The target was a bacterial polymerase nucleotidyl transferase domain-containing protein.

Target sequence: MAQIDPSVIKKASTALRVVSRLASVDGAYLFGSQVEGMSDPWSDIDLAVFVEDFEKWNLRDWVRASVEVQKEAGDDVEVHFFPATALRERDPAGFAAWILTHGVDMRVVANCALSS

Starting nanobody, numbered sequentially along its chain: QVQLVESGGGVVQTGDSLMLSCTVSGHTYRIYLMGWFRQTPRKQREFVAAISAISDMPIYGNSVKGRFTVSRDNAKNMVYLRMNSLKPEDTAVYFCAVSSRFSLLLLALGKLDYWGQGTQVTVSS

The predicted pose of the binder on its target:
Amino acid sequence: MAQIDPSVIKKASTALRVVSRLASVDGAYLFGSQVEGMSDPWSDIDLAVFVEDFEKWNLRDWVRASVEVQKEAGDDVEVHFFPATALRERDPAGFAAWILTHGVDMRVVANCALSS
Amino acid sequence: QVQLVESGGGVVQTGDSLMLSCTVSGHTYRIYLMGWFRQTPRKQREFVAAISAISDMPIYGNSVKGRFTVSRDNAKNMVYLRMNSLKPEDTAVYFCAVSSRFSLLLLALGKLDYWGQGTQVTVSS
Repeated sequence: MAQIDPSVIKKASTALRVVSRLASVDGAYLFGSQVEGMSDPWSDIDLAVFVEDFEKWNLRDWVRASVEVQKEAGDDVEVHFFPATALRERDPAGFAAWILTHGVDMRVVANCALSS
Repeated sequence: QVQLVESGGGVVQTGDSLMLSCTVSGHTYRIYLMGWFRQTPRKQREFVAAISAISDMPIYGNSVKGRFTVSRDNAKNMVYLRMNSLKPEDTAVYFCAVSSRFSLLLLALGKLDYWGQGTQVTVSS
């Protein structure tokens, strides 16, 4: 099991808080190089965020959200928005199902990091 | 090399529907975003619609929201744009584009990695 740098968890938690102020978030998972144990200080942080009603937002709204994440969490955090239904309707051929299987649940690691 | 080929353009009447297709072939890296842009001779290229290859989340430009639908077929490496209730102001060359990086800012700026040659859509009054 890969160990995740506490600074990565802190940045991802900040990004999650930013998105949560702007949208209803049903889940969030780290994936990519940070989960696969191939990260270095220059690696991007890939965060999947499962949001309700995201289709009601236009590109301007999502760009604004991305800029706010950049301002508070850093430009090395890449937030990937998923429909919240992907948490419940796990299409086994979909990448969301892969993330839910192989990714790291932010509620687990953020709670652990916050309580420590 | 990634190559993109658009098809489905043509001349239609106001109120008609049209579906554009884009075939994506060749790969060097994972594709994260697939989108459609349009260009008229006198205006900057305008964002039309995009879809995340990661989440299948569709994103629409304000002028087409509710009328256009973007979708993709991952098995066939295709992205589609269904255009309903077409208006004369939808007349443009439509370009398919893809990116190996998920950046909504670059999407908004029209700075995607790979571009097709475009297909003409003309909507007559």

All structures and binding changes described here were predicted by computer, and none was measured in the lab.

The first mutant changed D to N at position 56 of the binder, and it was predicted to bind more loosely than the starting design. D56, in the CDR2 loop, had no consistent contact with the target, yet with N there the binder could not be placed reliably. No lost contact explained this, though the aspartate may have helped shape its loop. The starting design remained the current lead.

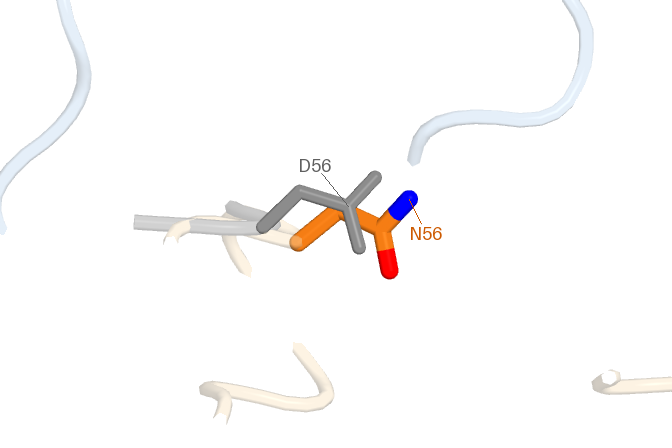
D to N at position 56, with no target residue near enough to draw; close-ups show the old side chain in gray, the new in orange and target residues in blue. In every panel, a dashed line is a polar contact in that particular model; the text follows the consensus of the predictions, so the two can differ.

The mutant with S to R at position 55 showed poorer predicted binding. This CDR2 serine had hydrogen-bonded to the backbone of target F81 and rested against target F82. With arginine, the modelled complex became uncertain. A long, charged side chain probably could not fit where a small one lay so close to the target's main chain, and the change was dropped.

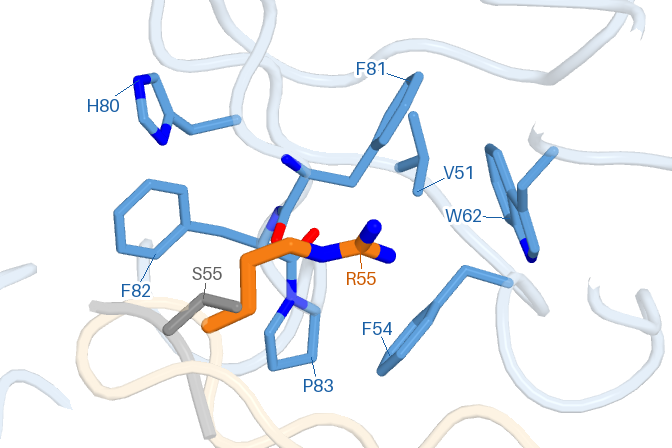
S to R at position 55, overlaid on the earlier pose, with target residues including H80, F81 and F82.

With Y to F at position 29, the binder looked neither better nor worse in the prediction than the current lead. Neither ring at this CDR1 position touched the target consistently, so removing the hydroxyl apparently cost nothing and gained nothing. Y29 stayed.

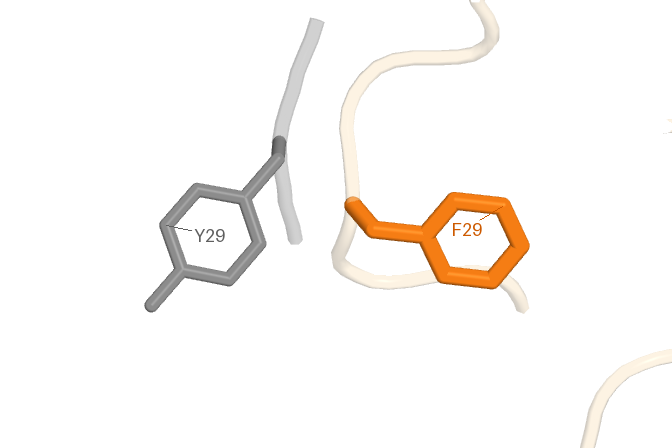
Y to F at position 29, with no target residue near enough to draw.

As for F to Y at position 102, the binder ended up with better predicted binding. In CDR3, F102 had lain against V79 and H80, on a strand of the target, while Y102 retained only the H80 contact. Tyrosine keeps the aromatic ring and adds a hydroxyl that could suit the polar groups along a strand. No new hydrogen bond appeared in this model, however, so the contacts did not account for the gain. This mutant became the current lead.

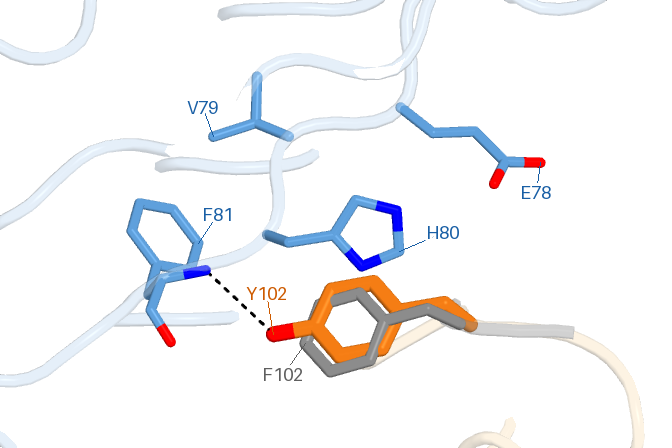
F to Y at position 102, beside target E78, V79, H80 and F81.

Changing I to N at position 54 together with A to F at position 108 sent predicted binding sharply down. I54 in CDR2 had nestled against target F82 and F95, and A108 in CDR3 against target L59. The double mutant had no dependable docking position. Asparagine may have been too polar for its aromatic neighbours, or phenylalanine too large for the space alanine had filled. The two effects could not be separated, and neither change was kept.

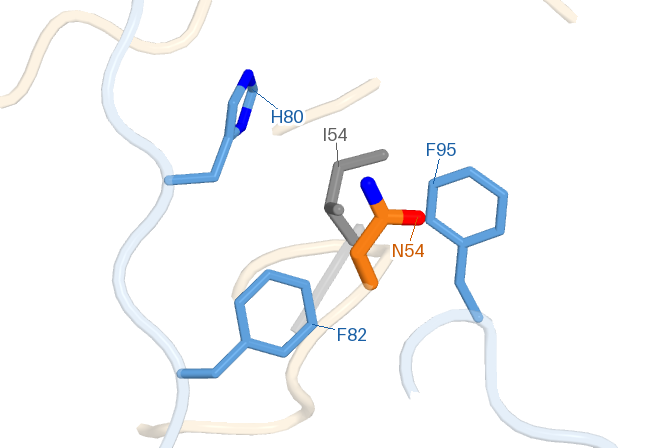
I to N at position 54, overlaid on the earlier pose, with target H80, F82 and F95.

For Y to K at position 32 combined with L to I at position 104, the computed verdict was an improved binder. Y32 in CDR1 had only grazed target H80, whereas K32 formed salt bridges with target D44 and E78 and also lay along E78. A flexible, positively charged side chain is a natural partner for such an acidic pair. In CDR3, L104 had touched target W62, V63 and F81. I104 kept the first two and exchanged F81 for S66, on the same helix.

The rest of the interface shifted too. Binder Y102 gained a hydrogen bond to the backbone of target V79, binder L105 reached target V67, and binder I54 traded target F95 for F31. Binder S55 lost its hydrogen bond to target F81, and binder M57 lost contact with target W62. The salt bridges were an attractive explanation, but neither change was tested alone. Both were carried into the current lead.

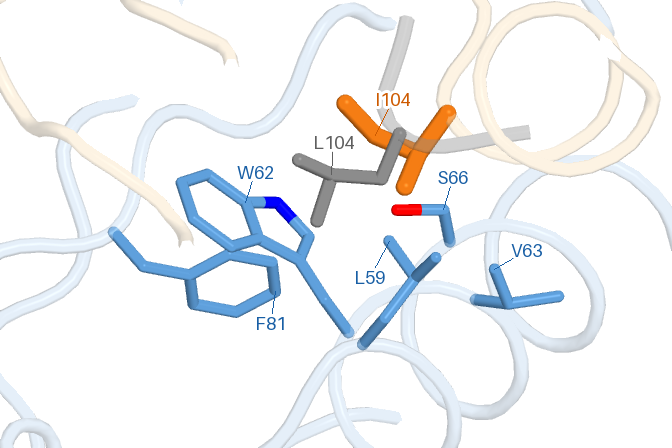
L to I at position 104, with target L59, W62, V63, S66 and F81.

The next change was S to F at position 55, and the result was predicted to be a far looser binder than the current lead. The serine had still been touching target F82, and with phenylalanine no trustworthy pose emerged. An aromatic ring might seem a good match for the target's own rings, but there was probably no room for it. Serine was retained.

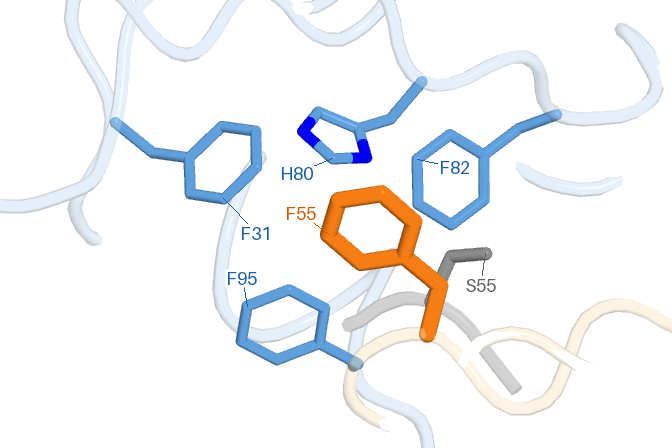
S to F at position 55, overlaid on the earlier pose, with target F31, H80, F82 and F95.

The mutant carrying Y to F at position 102 and S to N at position 103 showed essentially unchanged predicted binding. F102 stayed against target E78 and H80 but lacked the tyrosine's hydrogen bond to the V79 backbone. Next door in CDR3, S103 had made no lasting contact, and N103 just brushed target Q70. Either both changes mattered little or their effects cancelled. Neither was adopted.

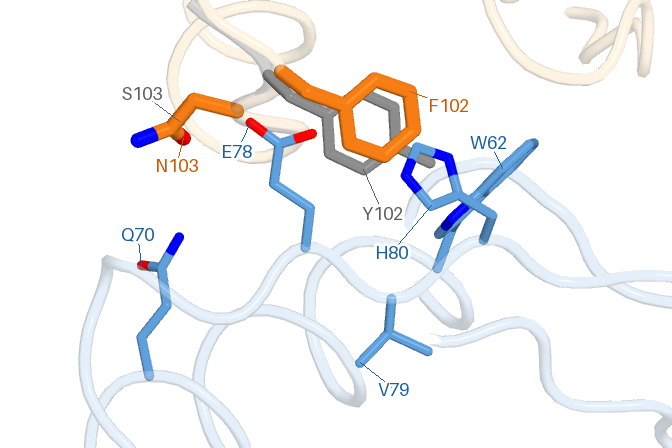
Y to F at position 102 and S to N at position 103, with target residues including Q70, E78, V79 and H80.

With M to A at position 57, the modelled binder looked about as good as the current lead. M57 in CDR2 had touched target F54, F82 and P83, while alanine touched F54 and W62. Elsewhere, binder I54 regained target F95, binder S55 recovered its hydrogen bond to the target F81 backbone, and framework K65 formed one to the target K56 backbone. Binder L105 let go of target V67. The interface seemed to resettle around the smaller side chain, with gains balancing losses. M57 stayed in place.

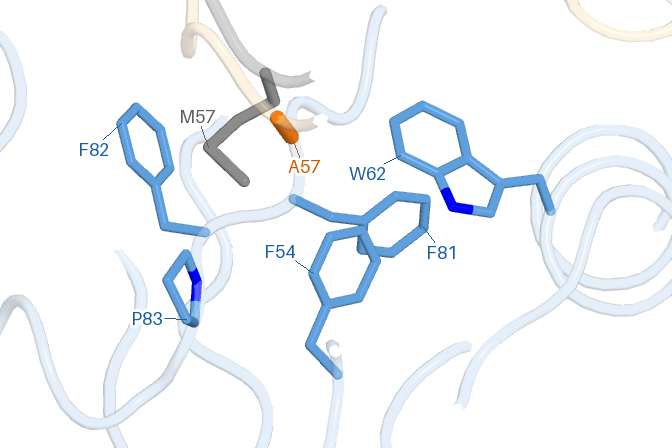
M to A at position 57, with target F54, W62, F81, F82 and P83.

As for Y to F at position 102 on its own, predicted binding ended up far worse. The ring still met target E78 and H80, but the hydrogen bond to the V79 backbone was gone, and binder I104 lost touch with target S66. This suggested that the hydroxyl helped anchor CDR3. It also implied that N103 had offset the loss in the earlier double mutant, although its faint contact with target Q70 hardly explained how. Y102 was kept.

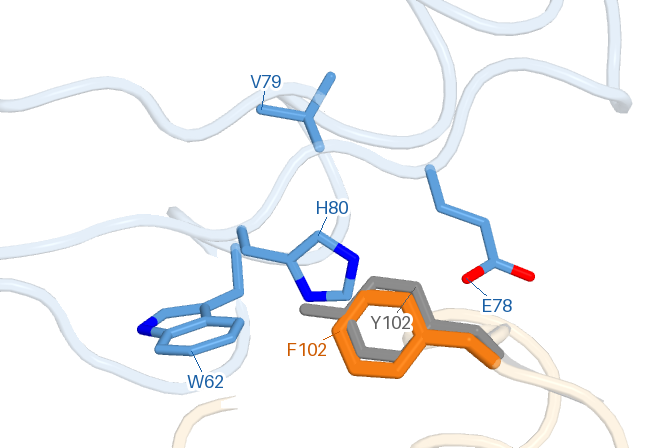
Y to F at position 102, with target W62, E78, V79 and H80.

Changing S to Q at position 55 brought predicted binding far below that of the current lead. Where serine had sat against target F82, glutamine left the binder without a convincing placement. Glutamine is neutral and polar like serine, so its greater length was the likelier problem. The change was discarded.

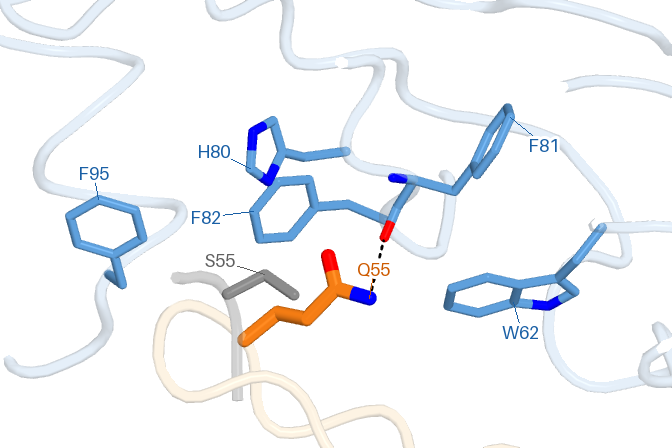
S to Q at position 55, overlaid on the earlier pose, with target W62, H80, F81, F82 and F95.

For Y to L at position 102, the computed verdict was a badly impaired binder. Leucine preserved the contacts with target E78 and H80 but, like phenylalanine, made no hydrogen bond to the V79 backbone. Nonpolar packing alone apparently could not replace what tyrosine supplied, and the current lead stood.

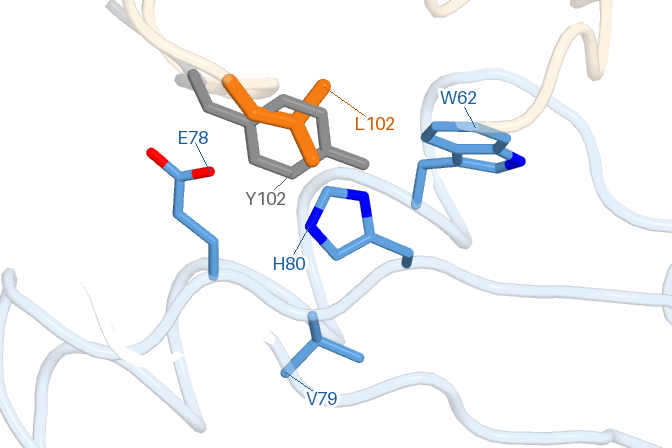
Y to L at position 102, with target W62, E78, V79 and H80.

Another mutant paired S to K at position 55 with I to L at position 59, and it was expected to bind much more loosely than the current lead. S55 had touched target F82, and I59, also in CDR2, had leaned on target L59 and W62. After the changes, the binder's position was uncertain. Lysine fitted the pattern of long side chains faring poorly at position 55, but the differently branched leucine could also have contributed. Neither was carried forward.

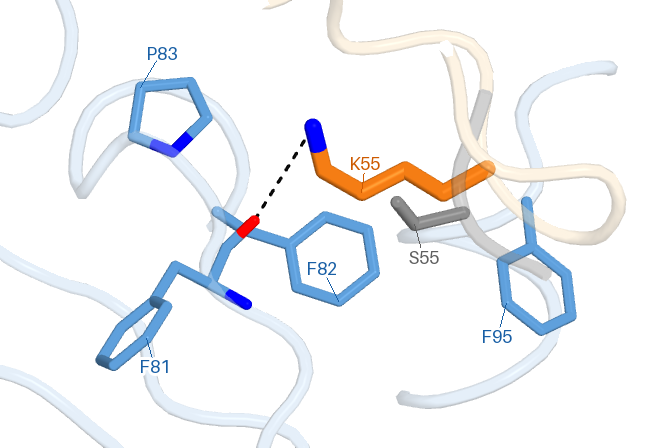
S to K at position 55, overlaid on the earlier pose, with target F81, F82, P83 and F95.

The mutant with S to Y at position 55 showed much poorer predicted binding. The serine's snug contact with target F82 gave way to a complex that could not be modelled with confidence. Tyrosine offers a hydroxyl too, but at the far end of a bulky ring, which again pointed to a lack of space. The current lead was unchanged.

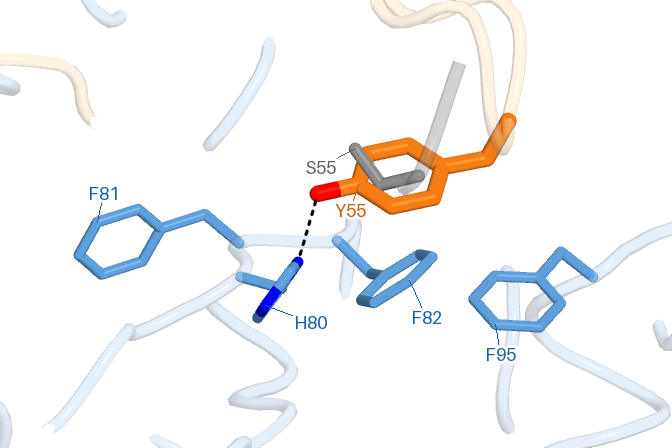
S to Y at position 55, overlaid on the earlier pose, with target H80, F81, F82 and F95.

With I to L at position 54, the binder looked far worse in the prediction than the current lead. Isoleucine had contacted target F31 and H80, and leucine held on to H80 alone. The two side chains have the same size and similar hydrophobicity, so shape probably mattered. Isoleucine branches closer to the backbone, which may have helped it meet F31 or steady CDR2. I54 was retained.

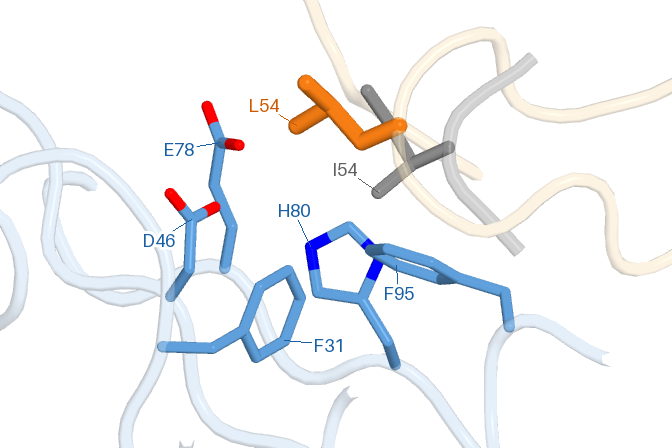
I to L at position 54, with target F31, D46, E78, H80 and F95.

As for S to T at position 55, the binder ended up with better predicted binding. Serine had touched only target F82, whereas threonine reached H80, F82 and F95, although binder I59 lost contact with target L59. Threonine keeps a short hydroxyl-bearing side chain and adds just a methyl group. That seemed enough to fill a small gap among the rings without the crowding inferred for larger residues. This mutant became the current lead.

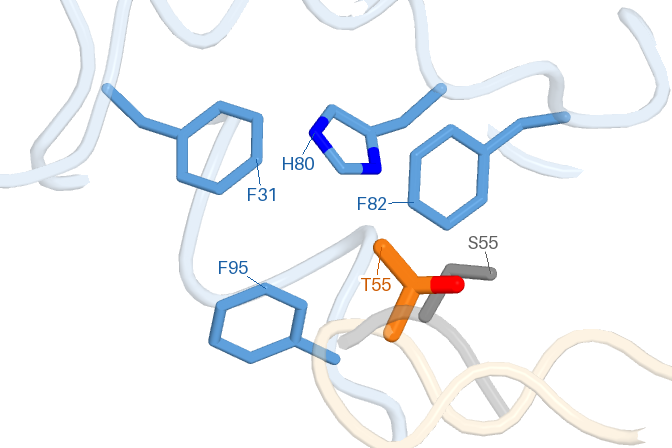
S to T at position 55, with target F31, H80, F82 and F95.

That mutant was also the best design overall. It carried Y to K at position 32, S to T at position 55, F to Y at position 102 and L to I at position 104. It was predicted to bind far better than the starting design, with moderate confidence in the modelled interface.

Final sequence: QVQLVESGGGVVQTGDSLMLSCTVSGHTYRIKLMGWFRQTPRKQREFVAAISAITDMPIYGNSVKGRFTVSRDNAKNMVYLRMNSLKPEDTAVYFCAVSSRYSILLLALGKLDYWGQGTQVTVSS

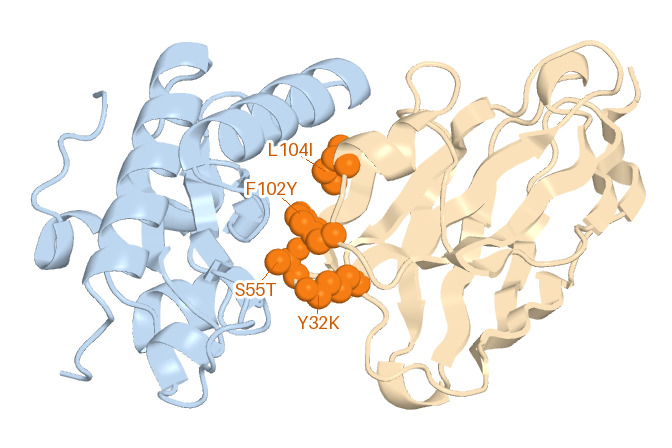
The whole final complex, with the target in pale blue, the binder in pale orange and the side chains that differ from the start as orange spheres.

Taken together, the predictions favored a binder that fitted closely around the target's E78 to F82 strand and the neighbouring aromatic residues. Binder position 55 did best with a small side chain, threonine above serine, against target H80, F82 and F95. Position 54 favored isoleucine against target F31 and H80. Position 102 favored tyrosine, which combined ring packing with a hydrogen bond to the target V79 backbone. Lysine at position 32, facing target D44 and E78, and isoleucine at position 104, facing target W62, V63 and S66, were favored as a pair. Binder F47, I59, L105 and A108 supplied further nonpolar contacts with the target helix running from L59 to V67, and binder K65 hydrogen-bonded to the target backbone at E55 and W57.

Binder position 29 tolerated phenylalanine, and position 57 tolerated alanine. The predictions argued against long or aromatic side chains at position 55, leucine at 54, asparagine at 56, and removing the hydroxyl at 102 without a compensating change.